# Mutations in an antibody Fv modelled against a Bacillales sulfurtransferase

The starting design was an antibody Fv, made of heavy-chain (HC) and light-chain (LC) variable domains, placed mainly against the β-strands of a Bacillales sulfurtransferase, or possibly one domain of it. All structures and effects described here came from computation, and none was measured experimentally.

Target sequence: MNYQVLLYYKYTTIDDPEQFAQDHLAFCKAHHLKGRILVSTEGINGTLSGTKEETEQYMAHMHADERFKDMVFKIDEAERTCF

Starting design: VH: EVQLVESGGGLIQPGGSLRLSCAASGLTISTYAMHWVRQAPGKGLEWVSVLTNLGSTHYADSVKGRFTISRNNSKNTLYLQMNSLRAEDTAIYYCARQQQIALDSWGQGTLVTVSS VL: DIQMTQSPSSVSASVGDRVTITCRASQGIDAFLAWYQQKPGKAPQLLIYAASDRASGVPPRFSGSGSGTDFTLTITSLQPEDFASYYCQQILGFGGWTFGGGTKVEIK

The two are predicted to dock like this:
Amino acid sequence: MNYQVLLYYKYTTIDDPEQFAQDHLAFCKAHHLKGRILVSTEGINGTLSGTKEETEQYMAHMHADERFKDMVFKIDEAERTCF
Amino acid sequence: EVQLVESGGGLIQPGGSLRLSCAASGLTISTYAMHWVRQAPGKGLEWVSVLTNLGSTHYADSVKGRFTISRNNSKNTLYLQMNSLRAEDTAIYYCARQQQIALDSWGQGTLVTVSS
Amino acid sequence: DIQMTQSPSSVSASVGDRVTITCRASQGIDAFLAWYQQKPGKAPQLLIYAASDRASGVPPRFSGSGSGTDFTLTITSLQPEDFASYYCQQILGFGGWTFGGGTKVEIK
């Protein structure tokens, strides 16, 4: 089973970073994604891992948000999760 | 071609003030996070400050309260206002553009010497 | 702030040598690390970002590795133009991007 590790960051306005972090964690749990984010009113910077399908779902989820629609992900392959 | 050109360095006494400029061409500075990094003679690099594309600012603890980063978008120029200068502020000051998660474009620096 | 401990502070080497430089972060920084090369009298230049990705135009003899707290820059066959100082920088978060102390690679 092939896993991917995503690394990303973007300066963008996040009005309620605490609520965003809660919603983000719930999404990641529901989609079996593991990792860590730093989020503030000025942006997001994160690393997370999952299967290819799970990371593709995450990238699609983030790209659907206007704040992150042009976010660039660095994608690395792994044989298992690194978290 | 991206070019960053620093100016405004010189010799100043402790307690004095100086404003550095970084004139940019080949990029619009307001669309990037822009940084100041300094290097004391014979020493390593020290991050000083960032002005993000959102207008937020961050400073190293060693300069907080004394230095102010700003920009003039119509002149495409970044500034570092340095007040209450100390001998340990003596350094070459570089401006740098942040692209993604690295400083990918640097100026050649301007020397600030703080000495009585 | 996250402290970056870089070693060695200097190394004497010959053309063709393999050189290894290490950085250790005081806390986990995932892969949010960059490497810079600085030739004497010049501004730094980006070498590696995201711990392992070469910047445009950087020869493949330069490689970066590591994640978390321990990171390595390797030059597999040192060339005359590689005699320079090298710095790591942690880039986690939105400010406080600290540098390692630097490594000077000198000709033996």

Numbering is sequential along each chain and follows no antibody scheme. Binder residues carry HC or LC, and all others belong to the target.

HC Ala33, HC Thr52, HC Leu54 and HC Gln98 gathered around Tyr11, while HC Ser56 and HC His58 hydrogen-bonded to Glu42 in a target loop. HC Ile101 lay against Leu7 and Tyr9. LC Phe32 covered Leu7, Asn45 and Gly46, and LC Phe94 spanned a patch including Tyr11, Leu38 and Asn45. Salt bridges joined LC Asp30 to Arg36 and LC Asp53 to Lys74. This design served as the first running best.

## 1. HC Asn53→His

HC Asn53→His, in CDR-H2, was predicted to be harmless but no improvement, and was not kept. The asparagine had only grazed Tyr11, whereas the histidine ring rested against it. However, HC Leu54 and HC Ser56 lost their contacts with Glu42, which may have cancelled the gain.

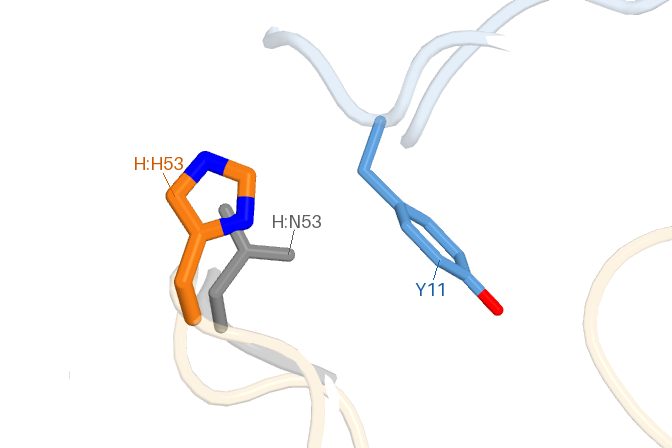
HC Asn53→His beside Tyr11, with the old side chain in gray, the new one in orange and the target in blue. The close-ups each come from a single predicted structure, whose polar contacts are dashed; the description keeps to bonds found in a majority of the models.

## 2. HC His58→Asn and LC Phe94→Glu

Together, HC His58→Asn and LC Phe94→Glu were expected to hurt binding severely, and both were discarded. The mutant could not be placed reliably on the target. Both original side chains had contacted Glu42, and the phenylalanine had also covered a broad neighbouring surface. A carboxylate there could repel Glu42 and be costly to bury, although the pair could not show which mutation was responsible.

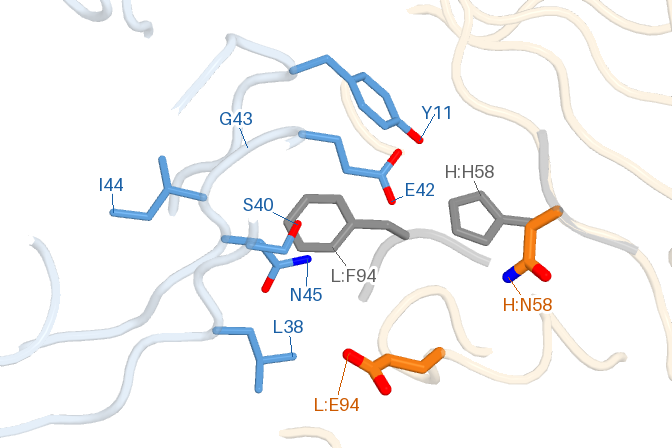
LC Phe94→Glu and HC His58→Asn laid onto the earlier design's pose, near Tyr11, Leu38, Glu42 and Asn45.

## 3. HC Gln98→Ala and LC Ala31→Lys

The mutant combining HC Gln98→Ala and LC Ala31→Lys was level with the running best by the score, so neither mutation was retained. Shortening the glutamine removed its hydrogen bond and packing with Tyr11, leaving only a slight touch on Tyr9. The lysine reached Leu7 more fully than alanine had, and the LC Phe94 backbone gained a hydrogen bond to Tyr11. Gains and losses may have balanced.

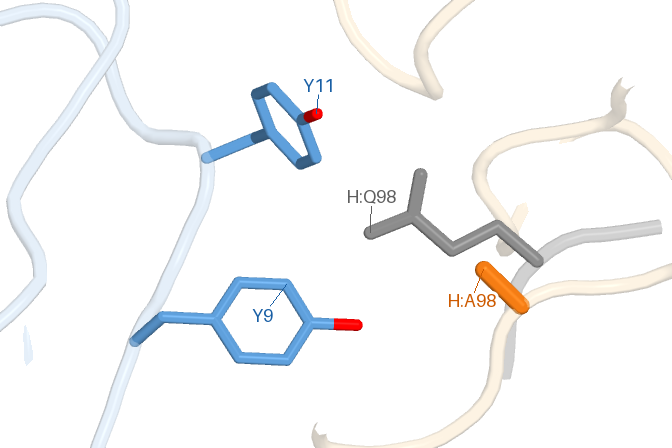
HC Gln98→Ala with Tyr9 and Tyr11.

## 4. HC Ser56→Asp

Little change in binding was predicted for HC Ser56→Asp, and the serine stayed. Its hydrogen bond to Glu42 gave way to a carboxylate lying against that acidic side chain. Like charges ordinarily repel, so the contacts did not explain the lack of a penalty.

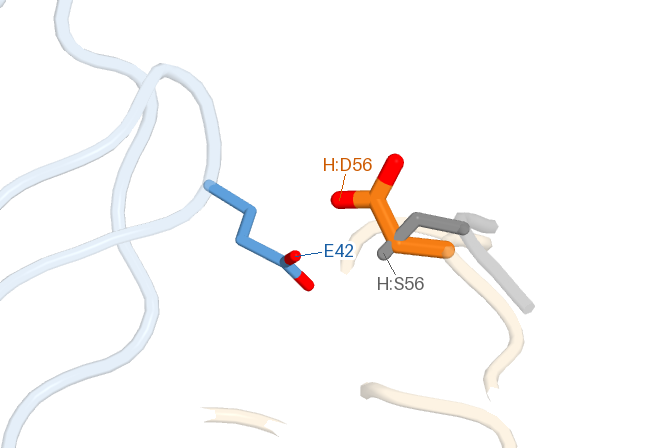
HC Ser56→Asp beside Glu42.

## 5. LC Asp53→Glu

LC Asp53→Glu, in CDR-L2, was expected neither to help nor to hurt, and was set aside. The longer acid preserved the salt bridge with Lys74 but came close to the like-charged Asp76. Elsewhere, Tyr11 lost HC Gln98 as a partner and gained a bond to the LC Phe94 backbone. Either acid appeared adequate opposite the lysine.

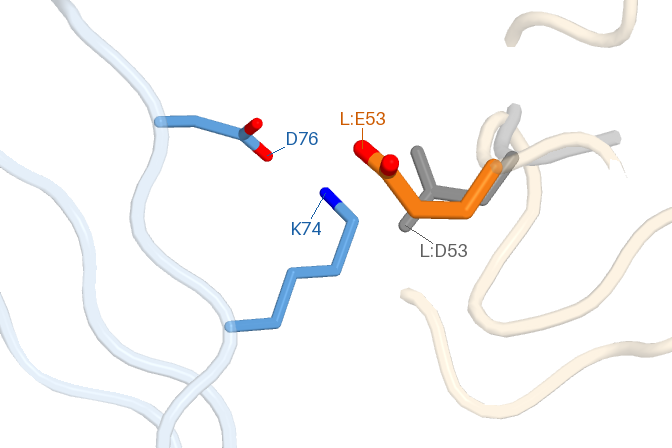
LC Asp53→Glu with Lys74 and Asp76.

## 6. LC Asp30→Leu

With LC Asp30→Leu in CDR-L1, the mutant was expected to bind about as well as the running best, which it did not replace. The salt bridge to Arg36 and hydrogen bond to Thr47 were exchanged for nonpolar contact with both residues, and LC Ala31 settled against Leu7. Either the packing compensated or the polar bonds had contributed little.

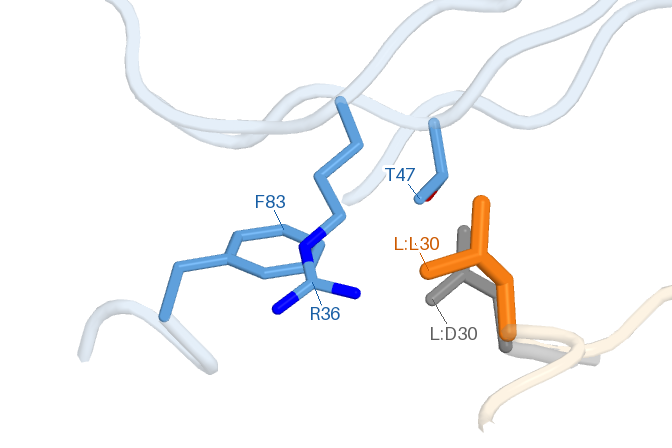
LC Asp30→Leu with Arg36, Thr47 and Phe83.

## 7. LC Asp30→Asn

LC Asp30→Asn was predicted to leave binding essentially unchanged and was not carried forward. The neutral amide gave up the aspartate's bonds and only brushed Arg36 and Thr47. Since no new packing made up the difference, this result and the leucine together suggested that the salt bridge was dispensable.

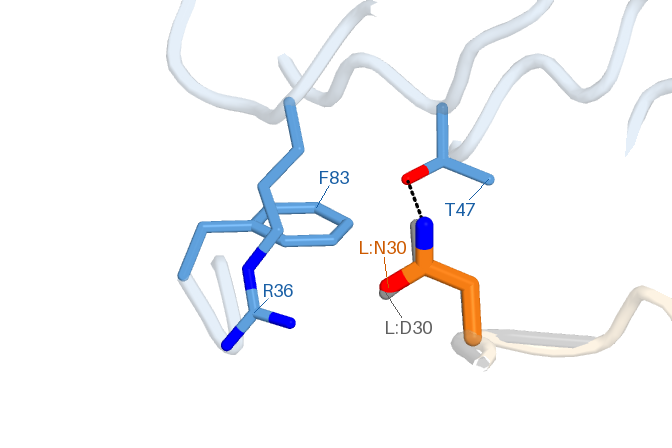
LC Asp30→Asn with Arg36, Thr47 and Phe83.

## 8. LC Gly28→Ala

The score barely distinguished LC Gly28→Ala from the running best, and glycine was kept. The glycine backbone had hydrogen-bonded to Arg36, whereas alanine made no consistent contact with the target. That bond alone apparently counted for little.

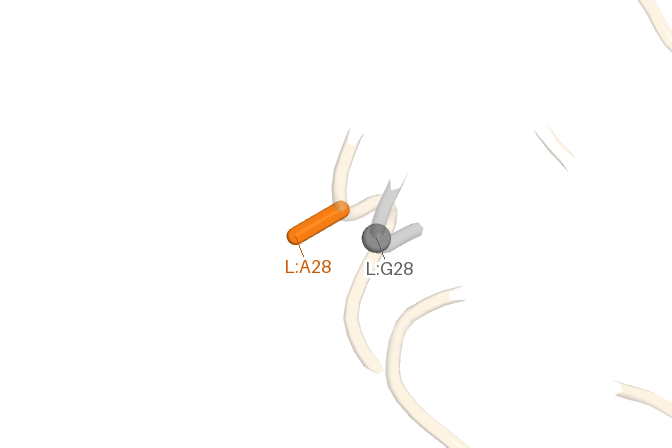
LC Gly28→Ala, with no target residue close enough to be drawn.

## 9. LC Phe94→Asn

LC Phe94→Asn, in CDR-L3, was predicted to diminish binding and was rejected. No dependable binding geometry emerged. A small polar amide probably could not replace a ring that had stretched across Tyr11, Leu38, Ser40 and Glu42 through Asn45. Unlike mutant 2, this mutant isolated the position and showed that losing the ring could be costly without any added charge.

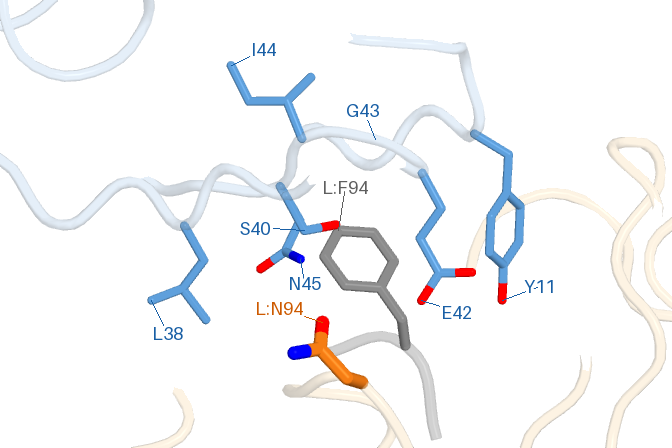
LC Phe94→Asn with Tyr11, Leu38, Ser40 and Glu42 through Asn45.

## 10. HC Gln100→Asn

HC Gln100→Asn, in CDR-H3, was predicted to be neutral and was not adopted. Both amides made only glancing contact with Tyr9 and Val72, so removing one methylene group changed little at the interface.

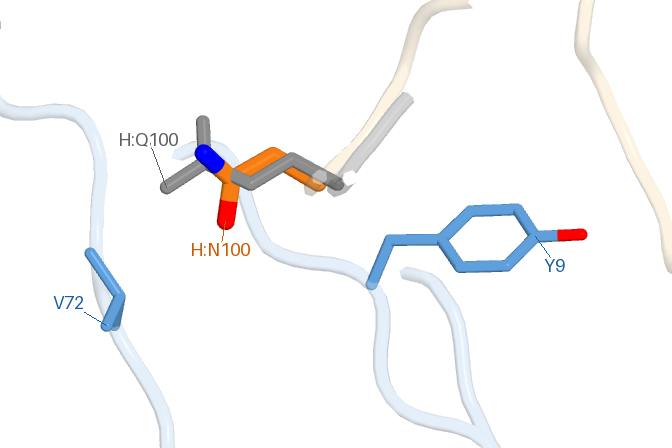
HC Gln100→Asn near Tyr9 and Val72.

## 11. LC Gly93→Tyr

LC Gly93→Tyr was predicted to boost binding, and this mutant became the running best. Glycine had scarcely reached Leu38 and Asn45. The tyrosine lay against Leu38 and made a backbone hydrogen bond to Tyr9, while the LC Leu92 backbone gained one to Asn45. The ring may have both covered nonpolar surface and steadied CDR-L3, outweighing a lost hydrogen bond between LC Asp30 and Thr47.

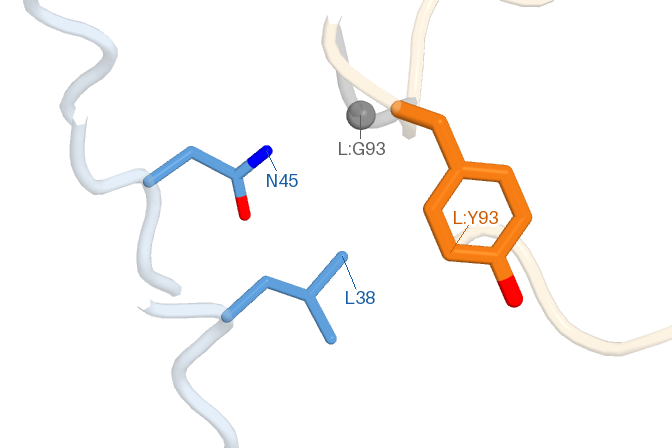
LC Gly93→Tyr with Leu38 and Asn45.

## 12. HC Ile101→Phe

Adding HC Ile101→Phe in CDR-H3 gave a mutant expected to be a stronger binder, and it took over as the running best. The ring kept the isoleucine's contacts with Leu7 and Tyr9 and extended to Tyr8 and Lys74. HC Gln100 and the LC Ile91 backbone also engaged Tyr9, although the bond from LC Leu92 to Asn45 and the contact of LC Tyr93 with Leu38 lapsed. The larger, flatter side chain probably filled this site better.

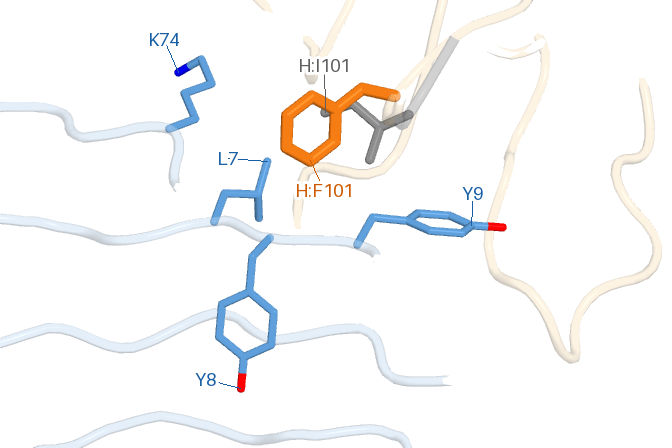
HC Ile101→Phe with Leu7, Tyr8, Tyr9 and Lys74.

## 13. HC Asn53→Ile and HC Phe101→Tyr

The pair HC Asn53→Ile and HC Phe101→Tyr was predicted to be very harmful, and neither was kept. The complex could not be modelled with confidence. A hydroxyl might have been poorly accommodated where the phenylalanine met Leu7 and Tyr9, or the branched isoleucine might have disturbed CDR-H2 near Tyr11. Neither mutation was tested alone, so the cause remained open.

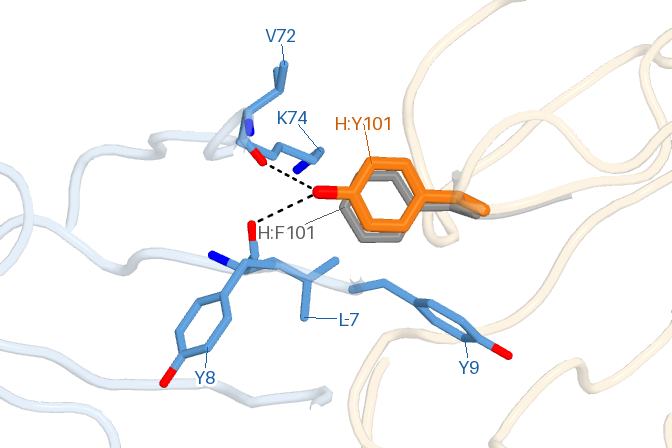
HC Phe101→Tyr with Leu7, Tyr8, Tyr9, Val72 and Lys74.

## 14. LC Gly28→Asn and LC Leu92→Phe

The mutant carrying LC Gly28→Asn and LC Leu92→Phe was superior by the score, and both mutations entered the running best. The asparagine retained the backbone bond to Arg36 and added a side-chain hydrogen bond and packing, as suits an amide beside a guanidinium group. The phenylalanine lay on Leu38, as leucine had, and its backbone bonded to Asn45. LC Tyr93 shifted from Tyr11 and Ser40 back to Leu38. The gain could not be assigned to either mutation alone.

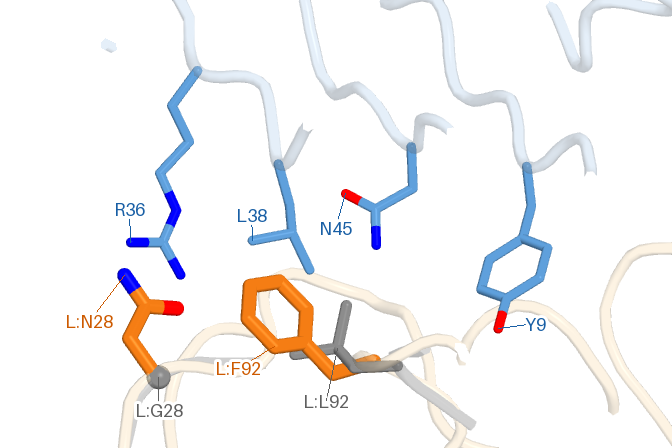
LC Leu92→Phe and LC Gly28→Asn with Tyr9, Arg36, Leu38 and Asn45.

## 15. HC Phe101→Ile

HC Phe101→Ile, a return to the starting residue, was expected to give a weaker binder, so phenylalanine remained. Isoleucine still met Leu7 and Tyr9 but fell short of Tyr8 and Lys74, and both HC Gln100 and LC Ile91 stopped packing against Tyr9. This mirrored mutant 12 and supported the value of the ring in a second background.

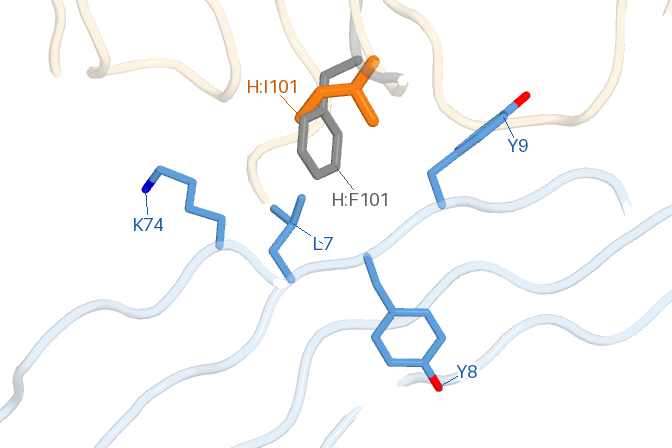
HC Phe101→Ile with Leu7, Tyr8, Tyr9 and Lys74.

## 16. LC Phe32→Glu

LC Phe32→Glu, in CDR-L1, was predicted to diminish binding sharply and was dropped. The ring had covered Leu7, Tyr9 and Asn45, of which glutamate reached only Leu7. Nearby, LC Ala31 left Leu7 and LC Phe92 lost its bond to Asn45. New hydrogen bonds elsewhere did not compensate, probably because a charge now sat on uncharged surface in place of a broad aromatic contact.

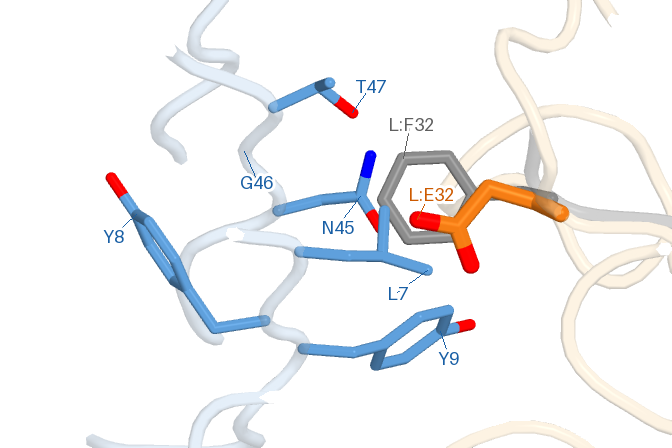
LC Phe32→Glu with Leu7, Tyr9, Asn45 and neighbouring residues.

## 17. LC Phe92→Leu and LC Phe94→Trp

Combining LC Phe92→Leu with LC Phe94→Trp was predicted to be harmless without being helpful, and the running best stood. Leucine preserved the contact with Leu38 and the backbone bond to Asn45, suggesting that neither needed a ring. Tryptophan hydrogen-bonded to Tyr9 and still covered Tyr9, Tyr11, Glu42 and Gly43, but gave up Leu38, Ser40 and Ile44. A second aromatic thus seemed acceptable at LC position 94, although the two mutations could have offset each other.

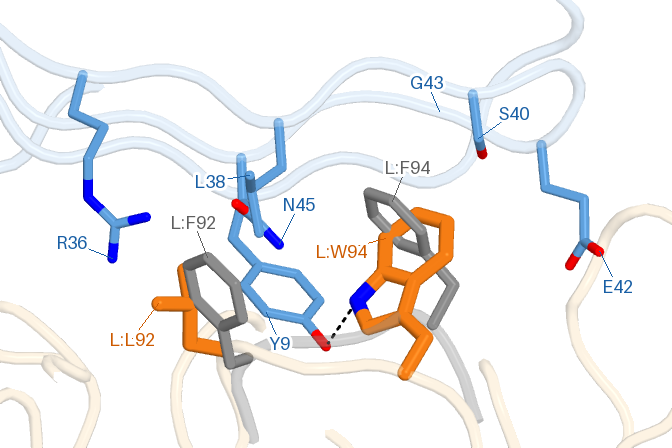
LC Phe94→Trp and LC Phe92→Leu with Tyr9, Leu38, Glu42 and Asn45.

## The resulting design

The overall best was mutant 14, which carried HC Ile101→Phe, LC Gly28→Asn, LC Leu92→Phe and LC Gly93→Tyr. It was expected to be a much stronger binder than the starting design, and its interface was modelled with confidence.

Its sequence: VH: EVQLVESGGGLIQPGGSLRLSCAASGLTISTYAMHWVRQAPGKGLEWVSVLTNLGSTHYADSVKGRFTISRNNSKNTLYLQMNSLRAEDTAIYYCARQQQFALDSWGQGTLVTVSS VL: DIQMTQSPSSVSASVGDRVTITCRASQNIDAFLAWYQQKPGKAPQLLIYAASDRASGVPPRFSGSGSGTDFTLTITSLQPEDFASYYCQQIFYFGGWTFGGGTKVEIK

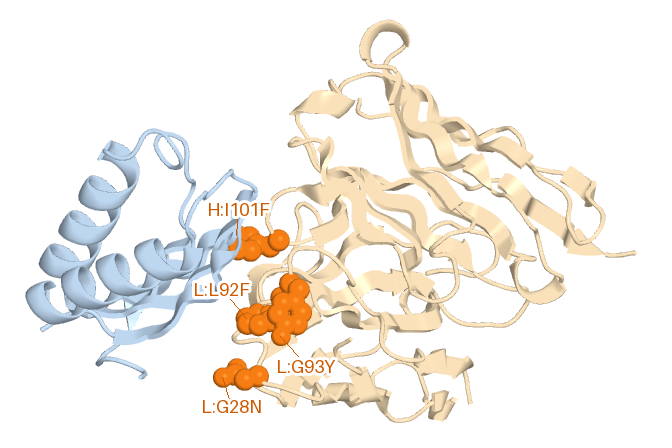
The whole final complex, with the target in pale blue, the binder in pale orange and side chains that differ from the start as orange spheres.

## What the target wants

The predictions favored aromatic coverage of the strand surface formed by Leu7, Tyr9, Tyr11, Leu38 and Asn45. Phenylalanine was preferred to isoleucine at HC 101, and tyrosine to glycine at LC 93. LC 32 was best left as phenylalanine, and LC 94 called for a large ring, either phenylalanine or possibly tryptophan. Asparagine at LC 28, facing Arg36, and phenylalanine at LC 92 were favored as a pair, although leucine made the same contacts at LC 92.

The polar positions were more permissive. LC 30 tolerated leucine or asparagine, LC 53 either acid, HC 56 aspartate and HC 100 a shorter amide, all without predicted gain. The models argued against replacing the ring at LC 32 with an acid or that at LC 94 with a small polar residue, and against the combinations HC Asn58 with LC Glu94 and HC Ile53 with HC Tyr101.